# Minibinder design against a Halomonadaceae phosphoglycolate phosphatase

This site on phosphoglycolate phosphatase from Halomonadaceae posed a problem of mixed chemistry. A helical surface of alanine, leucine and proline lay beside histidines, arginines and a loop bearing both charges, so a binder had to cover nonpolar ground while accommodating polar groups. The starting design was a helical minibinder of 91 residues. All structures and outcomes described here came from computation, not from laboratory measurement.

Target sequence: MSYAIESRLDAVVFDCDGVILDSAGLKRNVFADFYRDQPPALYHAIIAYLSRGGGQPRDVKFHHIEAHILGRPISEARIRALSTQFAERAEAQVAQAPTIAGAIEFLDRWRGKIPLYLLSATPQEELRRVIKKRNLTDHFDDVLGAPPDKTNGLSTLMATHHYDPSRTVMVGDSYNDYRAARSNNTNFVGIAPSKAKTPPFPEDVITQPDLRNLEEILEALQRPS

Starting binder sequence: MSYTMEELKELKKALKEVAEEAKKYGFIRPQQIGVLTYLAYAIGDVLGTEIARMPYDELEEKVKKKLEKESIEEVFEELKKKIEKAEKKLQ

Folding the sequences together gives this model.
């Protein structure tokens, strides 16, 4: 049964927030709280950006909101201050978030049998602290945060291990994850909760609410033809 | 989630406010581009168009380019018509 996955996949690469940890929504709420006092139309514009521009590093998100939505003068010092405040508010909450349904079961079954990775826009040391606090360090062959961006991170990972893109699967919940997979010619599986109104992926992307059926999806992707 | 007629009334109000501010300042400000991008998403969700799935940065850039090619009045009139079309779909 599972033999096909072991023999046909080089790696499975997961985003963390919204894919392994049920933390994407709480991170969006932390961002939103920075701007709750904005006029309603601007607040909703920020929410639209956060909903459809997810998966980017926090400094990129703050830069976009401040400069391109709010029209504020930009300084590196201000963006760093916002990013630091975000980390102070978010890290403990993320570390306490529940796991996504099916995530632990998949990782327990396949660790040591196929290469498994995290690839996240979370800063590297913050990501490592969260994963260590969750006792998930040994579930992955490596845990890769920012920098670099996800496109370059995925490219470097495959080059380092000589993984074939056609045998590599990116599992993500954001357009940024999809873009990283497409730019690297890997397979992609999208995660979008059932209550999500419009997934942030093209309509033809295989999309699931969680990881409970991931093994079946991966077997289907590797079907002989 | 589908949009309600009340939510469409709020979109019309937001569009009217953007138009009044553009007239006041004589140009479109970054805040207004953000609001127009949000309105385009909301309309796309109601009408079921591919705009609803578009990455934010791509749609925002299309909004900016449209404002470079068309008058502010033309852009607002197009959005008003799209909101009216969305209202008919909900009836």
């Amino acid at each position: 049964m599972s033999y096909a996955i072991e023999s046909r996949l080089d790696a499975v690469v997961f985003d963390c927030d919204g894919v392994i940890l049920d933390s994407a929504g709480l991170k969006r709420n932390v961002f939103a709280d920075f701007y709750r006092d904005q006029p309603p139309a601007l607040y909703h514009a920020i929410i639209a950006y956060l909903s459809r521009g997810g998966g980017q590093p926090r400094d990129v998100k703050f830069h976009h909101i401040e400069a391109h939505i709010l029209g504020r003068p930009i300084s590196e010092a201000r963006i760093r201050a916002l990013s630091t405040q975000f980390a102070e508010r978010a890290e403990a909450q993320v570390a306490q978030a529940p796991t996504i349904a099916g995530a632990i079961e998949f990782l327990d079954r396949w660790r040591g049998k196929i290469p498994l990775y995290l690839l996240s826009a979370t800063p590297q040391e913050e990501l490592r602290r969260v994963i260590k606090k969750r006792n998930l360090t040994d579930h992955f062959d490596d845990v890769l945060g920012a920098p670099p961006d996800k496109t370059n991170g995925l490219s470097t990972l495959m080059a380092t291990h000589h993984y074939d893109p056609s045998r590599t699967v990116m599992v993500g919940d954001s357009y940024n994850d999809y873009r990283a997979a497409r730019s690297n010619n890997t397979n992609f599986v999208g995660i979008a909760p059932s209550k999500a109104k419009t997934p942030p992926f093209p309509e033809d992307v295989i999309t699931q609410p969680d990881l409970r059926n991931l093994e079946e999806i991966l077997e289907a992707l590797q079907r002989p033809s | 989630m589908s949009y309600t007629m009340e939510e469409l009334k709020e979109l019309k109000k937001a569009l009217k406010e953007v138009a009044e501010e553009a007239k006041k300042y004589g140009f479109i400000r970054p805040q207004q581009i953000g609001v127009l991008t949000y309105l385009a998403y909301a309309i796309g969700d109601v009408l079921g168009t591919e705009i609803a799935r578009m990455p934010y940065d791509e749609l925002e850039e299309k909004v900016k380019k449209k404002l470079e090619k068309e008058s502010i009045e033309e852009v607002f009139e197009e959005l008003k018509k799209k909101i009216e079309k969305a209202e008919k779909k909900l009836q």

Each variant was made from the best design so far, called the parent sequence, and compared with it. All mutations were in the binder.

Variant 1. Threonine in place of Ser2, lysine in place of Tyr38 and arginine in place of Lys64 were together predicted to diminish binding greatly. In the parent sequence, Tyr38 on helix 2 covered the target's His44, Ala45 and Ala48, whereas Ser2 and Lys64 only grazed the target's Lys197 and His68, respectively. The variant could not be placed reliably. Exchanging an aromatic ring for a charge over a largely nonpolar patch was the likeliest cause, although that mutation was not tested alone.

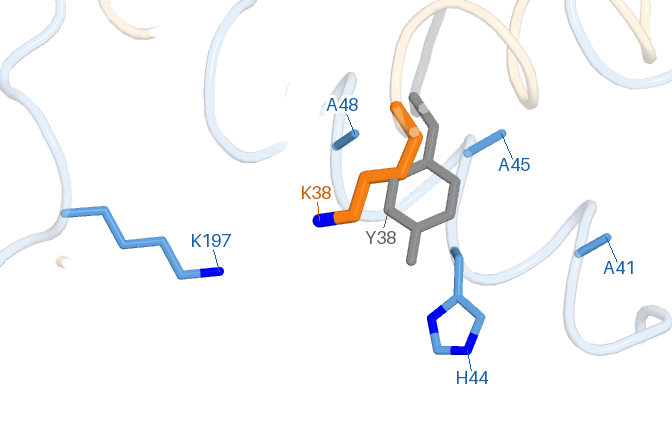
Lysine (orange) in place of Tyr38 (gray), with target residues including His44, Ala45 and Ala48 in blue. Here and below, any dashes link polar atoms that lie close in one sampled model; the text goes by what most predictions agree on, which may be fewer bonds.

Variant 2. Arginine in place of Glu50 was expected to reduce affinity. The glutamate, in the loop between helices 2 and 3, had sat near the similarly charged Glu203 of the target. Arginine found no lasting partner, while the binder's Arg53 gained a salt bridge to Glu203. Relieving a repulsion and adding an ion pair would ordinarily help, so the contacts did not explain the result.

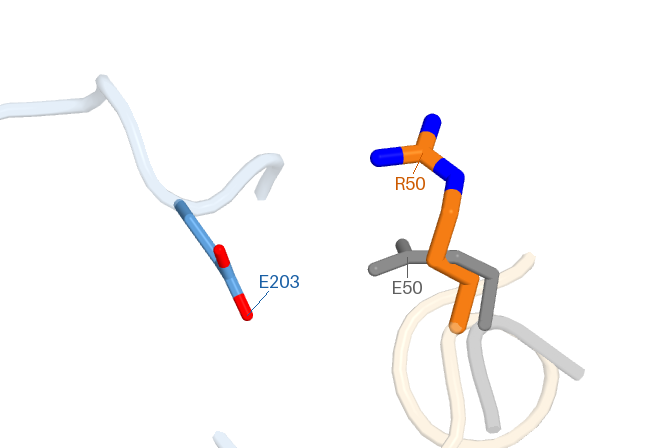
Arginine in place of Glu50, shown with the target's Glu203.

Variant 3. With phenylalanine in place of Pro55, glutamate in place of Asp57 and arginine in place of Glu58, the modelled interaction got much weaker. Pro55, just before helix 3, had rested against the target's Tyr175, and Asp57 had formed a salt bridge with the target's Arg179. Glu58 had no regular partner. No dependable binding arrangement emerged, perhaps because the entry to the helix lost its rigid proline or because the longer acid fitted poorly.

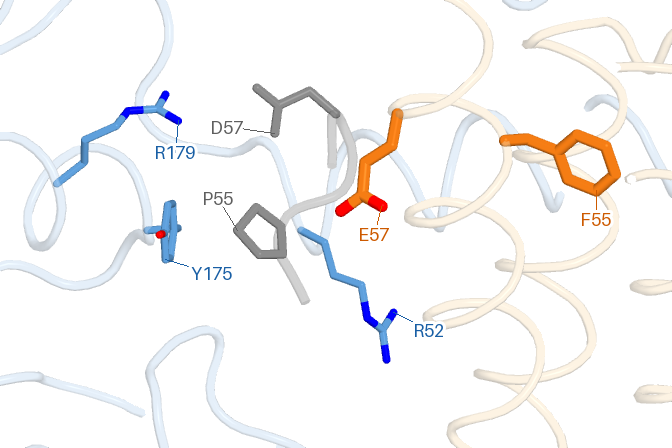
Phenylalanine in place of Pro55 and glutamate in place of Asp57, overlaid on the parent complex with the target's Arg52, Tyr175 and Arg179.

Variant 4. A binder with tyrosine in place of Ser2 was predicted to bind more weakly. The serine, near the amino terminus, had only brushed the target's Lys197, and the variant's position on the target was uncertain. A bulky ring may have been hard to accommodate, but so marginal a contact offered little explanation.

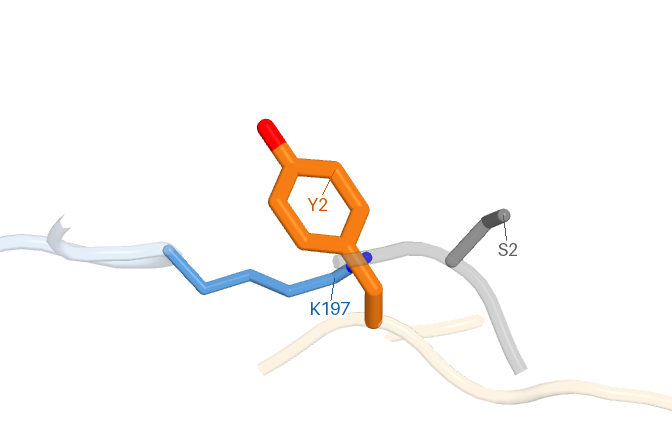
Tyrosine in place of Ser2, shown with the target's Lys197.

Variant 5. Leucine in place of Pro55 was predicted to be severely damaging. Proline had lain against the target's Tyr175, and with leucine no convincing complex was obtained. Both leucine and the phenylalanine of variant 3 could supply nonpolar surface, which suggested that proline's compact shape or its restraint of the backbone mattered more than hydrophobicity.

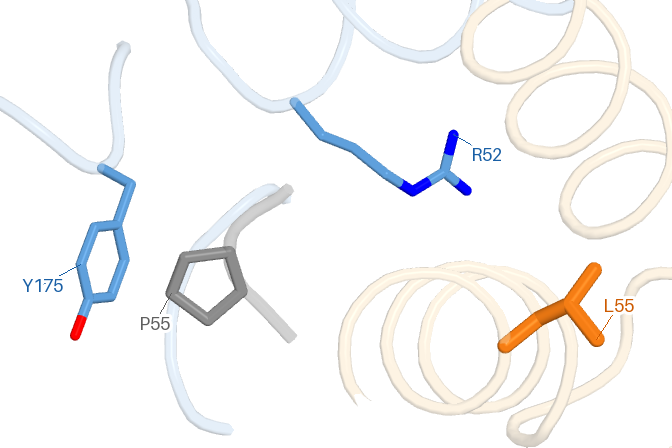
Leucine in place of Pro55, overlaid on the parent complex with the target's Arg52 and Tyr175.

Variant 6. Glutamine in place of Glu21 was predicted to boost binding. This mutation removed a negative charge from helix 1 with little change in size, and neither residue held a steady contact with the target. Elsewhere, the binder's Glu50 no longer sat close to the target's Glu203. That might have helped, but variant 2 had also removed this repulsion without benefit, so the cause remained unclear. The variant became the parent sequence.

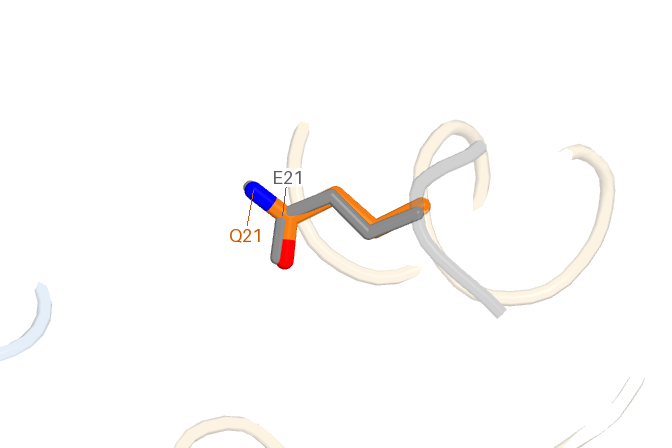
Glutamine in place of Glu21, with no target residue near enough to be drawn.

Variant 7. Methionine in place of Glu87 was expected to reduce affinity sharply. The glutamate, on helix 4, had made no persistent contact with the target, yet the variant had no well-defined placement. Losing a charge may have affected the binder's own fold, but the interface contacts gave no answer.

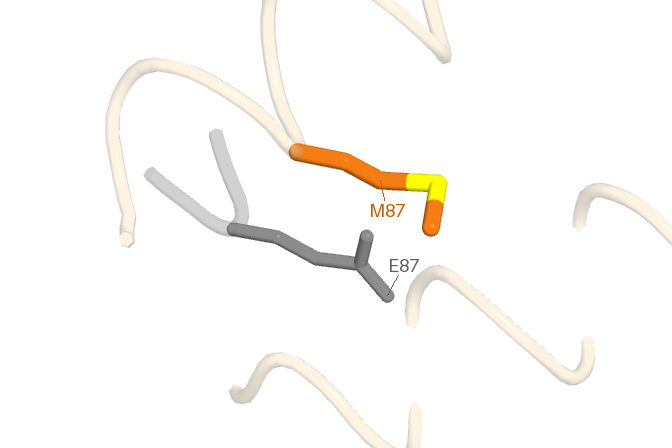
Methionine in place of Glu87, with no target residue within drawing range.

Variant 8. Threonine in place of Ile28, isoleucine in place of Val75 and glutamate in place of Lys85 were together expected to enhance affinity greatly. Position 28 lay in the loop between helices 1 and 2, the others lay on helix 4, and none engaged the target steadily before or after. However, helix 1 gained contacts: Val18 met the target's Ala41, while Gln21 leaned on the target's Pro40 and hydrogen-bonded to the backbone of Ala41. The mutations probably acted indirectly, by changing how this helix was presented, and none could be credited individually. All three were carried forward with Gln21 in the new parent sequence.

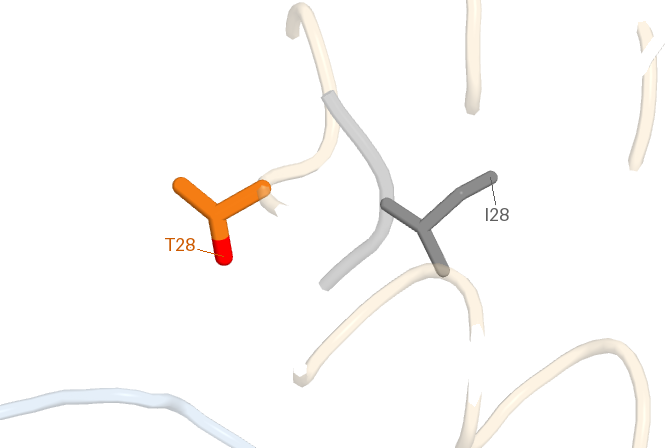
Threonine in place of Ile28, with the earlier binder overlaid on the variant complex and no target residue near enough to be drawn.

Variant 9. The combination of arginine in place of Glu7, methionine in place of Phe27 and glutamate in place of Tyr41 was predicted to diminish binding. Position 7 on helix 1 lost a glancing contact with the target's Lys197. The loop residue Phe27 had covered the target's Ala41 and Leu42, whereas methionine scarcely reached Ala41. On helix 2, Glu41 stayed against the target's Arg52 and added a salt bridge to it, but the binder's Tyr25 and Tyr56 parted from the target's Pro39 and Ala48, and its Arg53 lost a salt bridge to the target's Glu203. The lost nonpolar packing plausibly outweighed the new ion pair.

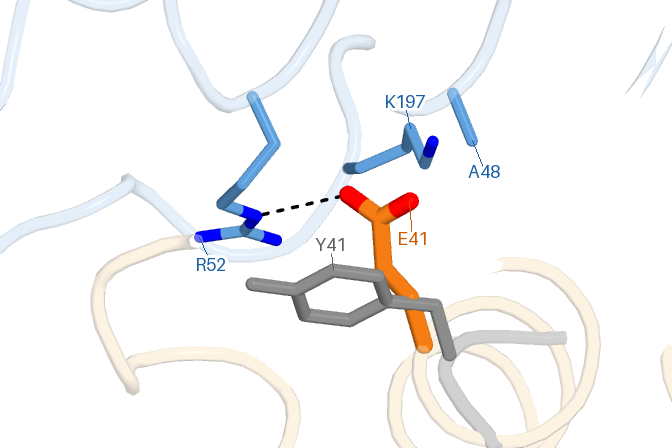
Glutamate in place of Tyr41, shown with the target's Ala48, Arg52 and Lys197.

Variant 10. With isoleucine in place of Val18, lysine in place of Tyr41 and glycine in place of Ala52, the binder was predicted to bind far more weakly. Ile18 preserved the contact with the target's Ala41, but Lys41 put a positive charge beside the target's Arg52. In the loop after helix 2, Gly52 kept a backbone hydrogen bond to that arginine and traded packing against the target's Thr198 for a backbone hydrogen bond. The binder's Ser2 gained a backbone hydrogen bond to the target's Lys197, while its Arg53 lost the bond to the backbone of the target's Phe201. Charge repulsion and a looser loop were both reasonable explanations, and they could not be separated.

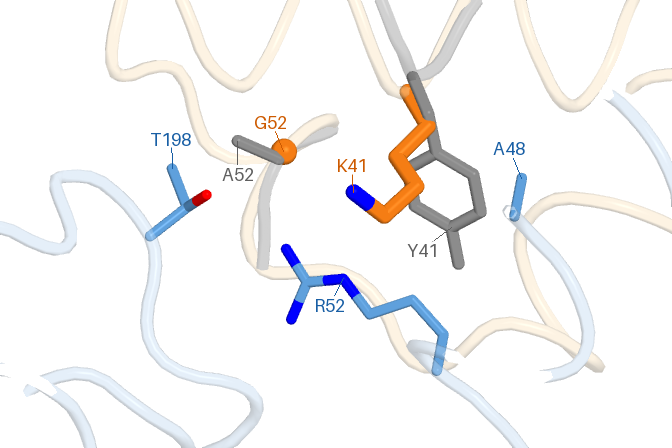
Glycine in place of Ala52 and lysine in place of Tyr41, shown with the target's Ala48, Arg52 and Thr198.

Variant 11. Valine in place of Ala52 was predicted to be tolerated, with binding about unchanged. Like alanine, valine lay against the target's Thr198 and made a backbone hydrogen bond to the target's Arg52, so the loop apparently had room for a branched side chain. The salt bridge from the binder's Arg53 to the target's Glu203 disappeared without evident cost. The parent sequence was retained.

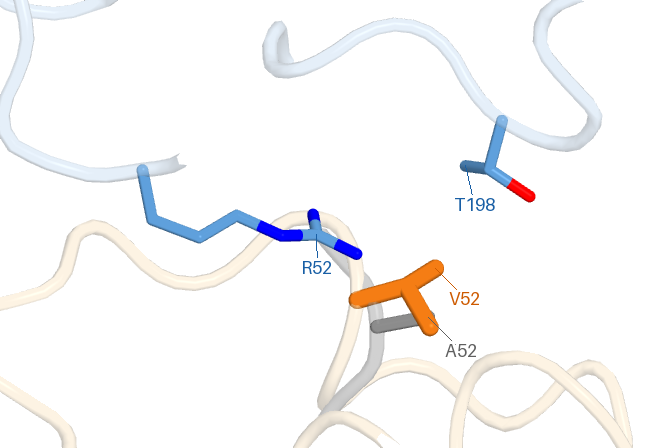
Valine in place of Ala52, shown with the target's Arg52 and Thr198.

Variant 12. Serine in place of Val35, tyrosine in place of Glu60 and glutamate in place of Lys65 left the modelled interaction about as strong as before. Val35 on helix 2 had nestled against the target's Ala41 and Leu42, whereas serine only skimmed Ala41 and Ala45. On helix 3, Tyr60 exchanged a hydrogen bond to the target's His64 for packing against His64 and His68 and a hydrogen bond to the His68 backbone. Position 65 remained unengaged. The binder's Glu17 reached the target's Pro40, and its Tyr56 gained a hydrogen bond to His64 while leaving the target's Ala48. Gains and losses may have cancelled, and the mutations were not kept.

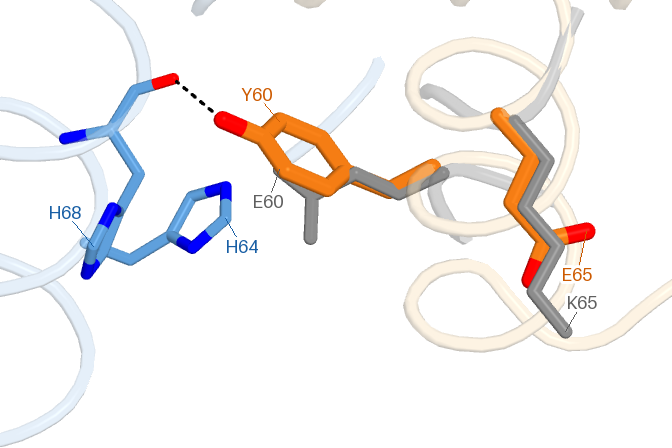
Tyrosine in place of Glu60 and glutamate in place of Lys65, shown with the target's His64 and His68.

Variant 13. Asparagine in place of Asp45 was expected to leave affinity essentially unaltered. The aspartate on helix 2 had formed a salt bridge with the target's Arg52, while the neutral amide made only faint contact with the target's Thr198. The binder's Tyr56 again moved off the target's Ala48. The ion pair seemed to contribute little overall, as often happens when water competes for the charges. The parent sequence stayed as it was.

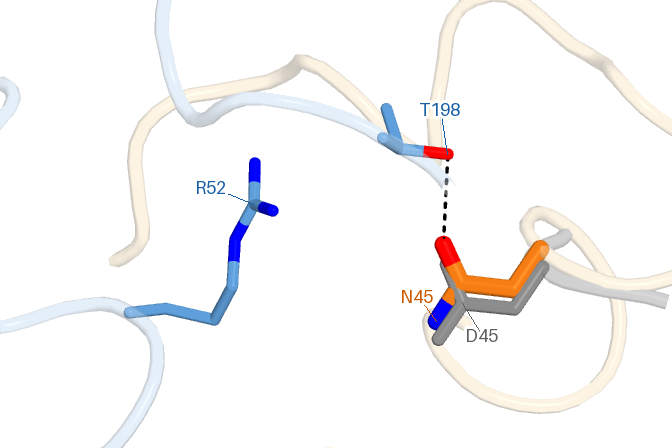
Asparagine in place of Asp45, shown with the target's Arg52 and Thr198.

Variant 14. Tryptophan in place of Tyr41 was predicted to be tolerated without advantage. The larger ring remained against the target's Arg52 and extended to its Ala48, but the binder's Asp45 lost its salt bridge to Arg52 and the binder's Tyr56 lost contact with Ala48. Tryptophan appeared mainly to redistribute the contacts, and it was not adopted.

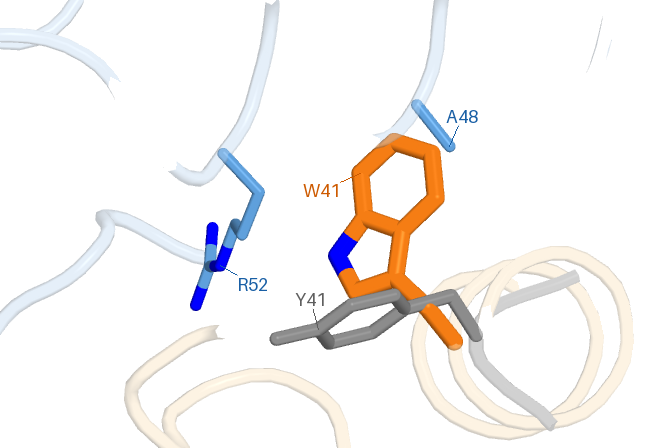
Tryptophan in place of Tyr41, shown with the target's Ala48 and Arg52.

Variant 15. With methionine in place of Gln21, leucine in place of Tyr25 and glutamine in place of Ala52, the binder was predicted to bind about as tightly as the parent sequence. Met21 gave up the hydrogen bond to the target's Ala41 backbone but spread across Pro39 as well as Pro40 and Ala41. Leu25, also on helix 1, maintained the contact with Pro39. Gln52 kept alanine's interactions and added a hydrogen bond to the target's Thr198, while the binder's Tyr56 separated from the target's Ala48. The exchanges seemed roughly equivalent, and none was carried forward.

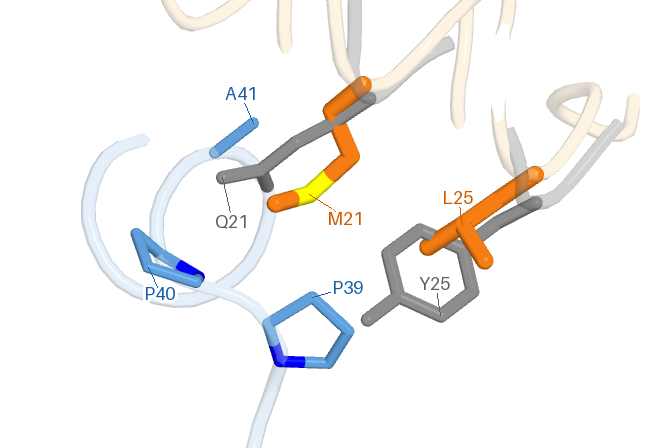
Methionine in place of Gln21 and leucine in place of Tyr25, shown with the target's Pro39, Pro40 and Ala41.

The best design overall was variant 8, which carried glutamine in place of Glu21, threonine in place of Ile28, isoleucine in place of Val75 and glutamate in place of Lys85. Its interface was modelled with confidence, and it was predicted to bind far more tightly than the starting design.

Final binder sequence: MSYTMEELKELKKALKEVAEQAKKYGFTRPQQIGVLTYLAYAIGDVLGTEIARMPYDELEEKVKKKLEKESIEEIFEELKKKIEEAEKKLQ

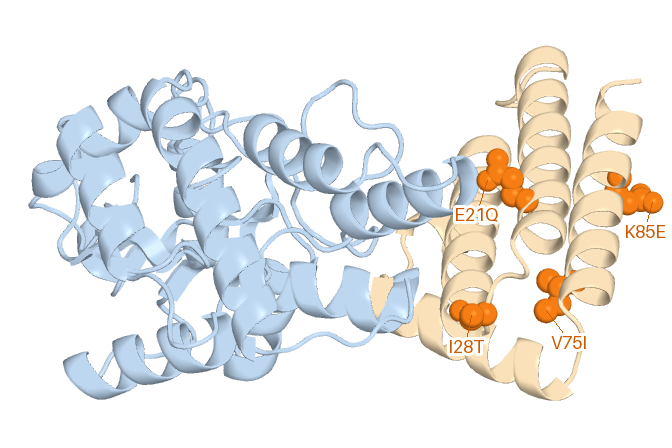
The whole final complex, with the target in pale blue, the binder in pale orange and the side chains that differ from the start as orange spheres.

The predictions favored a binder that covered the target's helical surface from Pro39 to Ala48 with uncharged, mostly nonpolar or aromatic side chains, here Val18, Gln21, Tyr25, Phe27, Val35 and Tyr38. The binder's Gln31 added hydrogen bonds to the target backbone at Ile69 and Leu70, and its Tyr56 lay among the target's Tyr49, Arg52 and His64. An aromatic ring at binder position 41 suited the target's Arg52, and proline at position 55 suited the target's Tyr175. Position 52, which bonded through its backbone, accepted alanine, valine or glutamine. The binder's Asp57 paired with the target's Arg179, although its contribution was never isolated.

The predictions argued against replacing Pro55 and, less certainly because the mutations came in groups, against lysine at positions 38 or 41, glycine at 52 and removal of the Phe27 ring. Tyrosine at 2, arginine at 50 and methionine at 87 were each disfavored. Salt bridges were a poor guide to predicted affinity, and positions outside the interface deserved attention, since both modelled gains came from residues that had no steady target contact when they were mutated.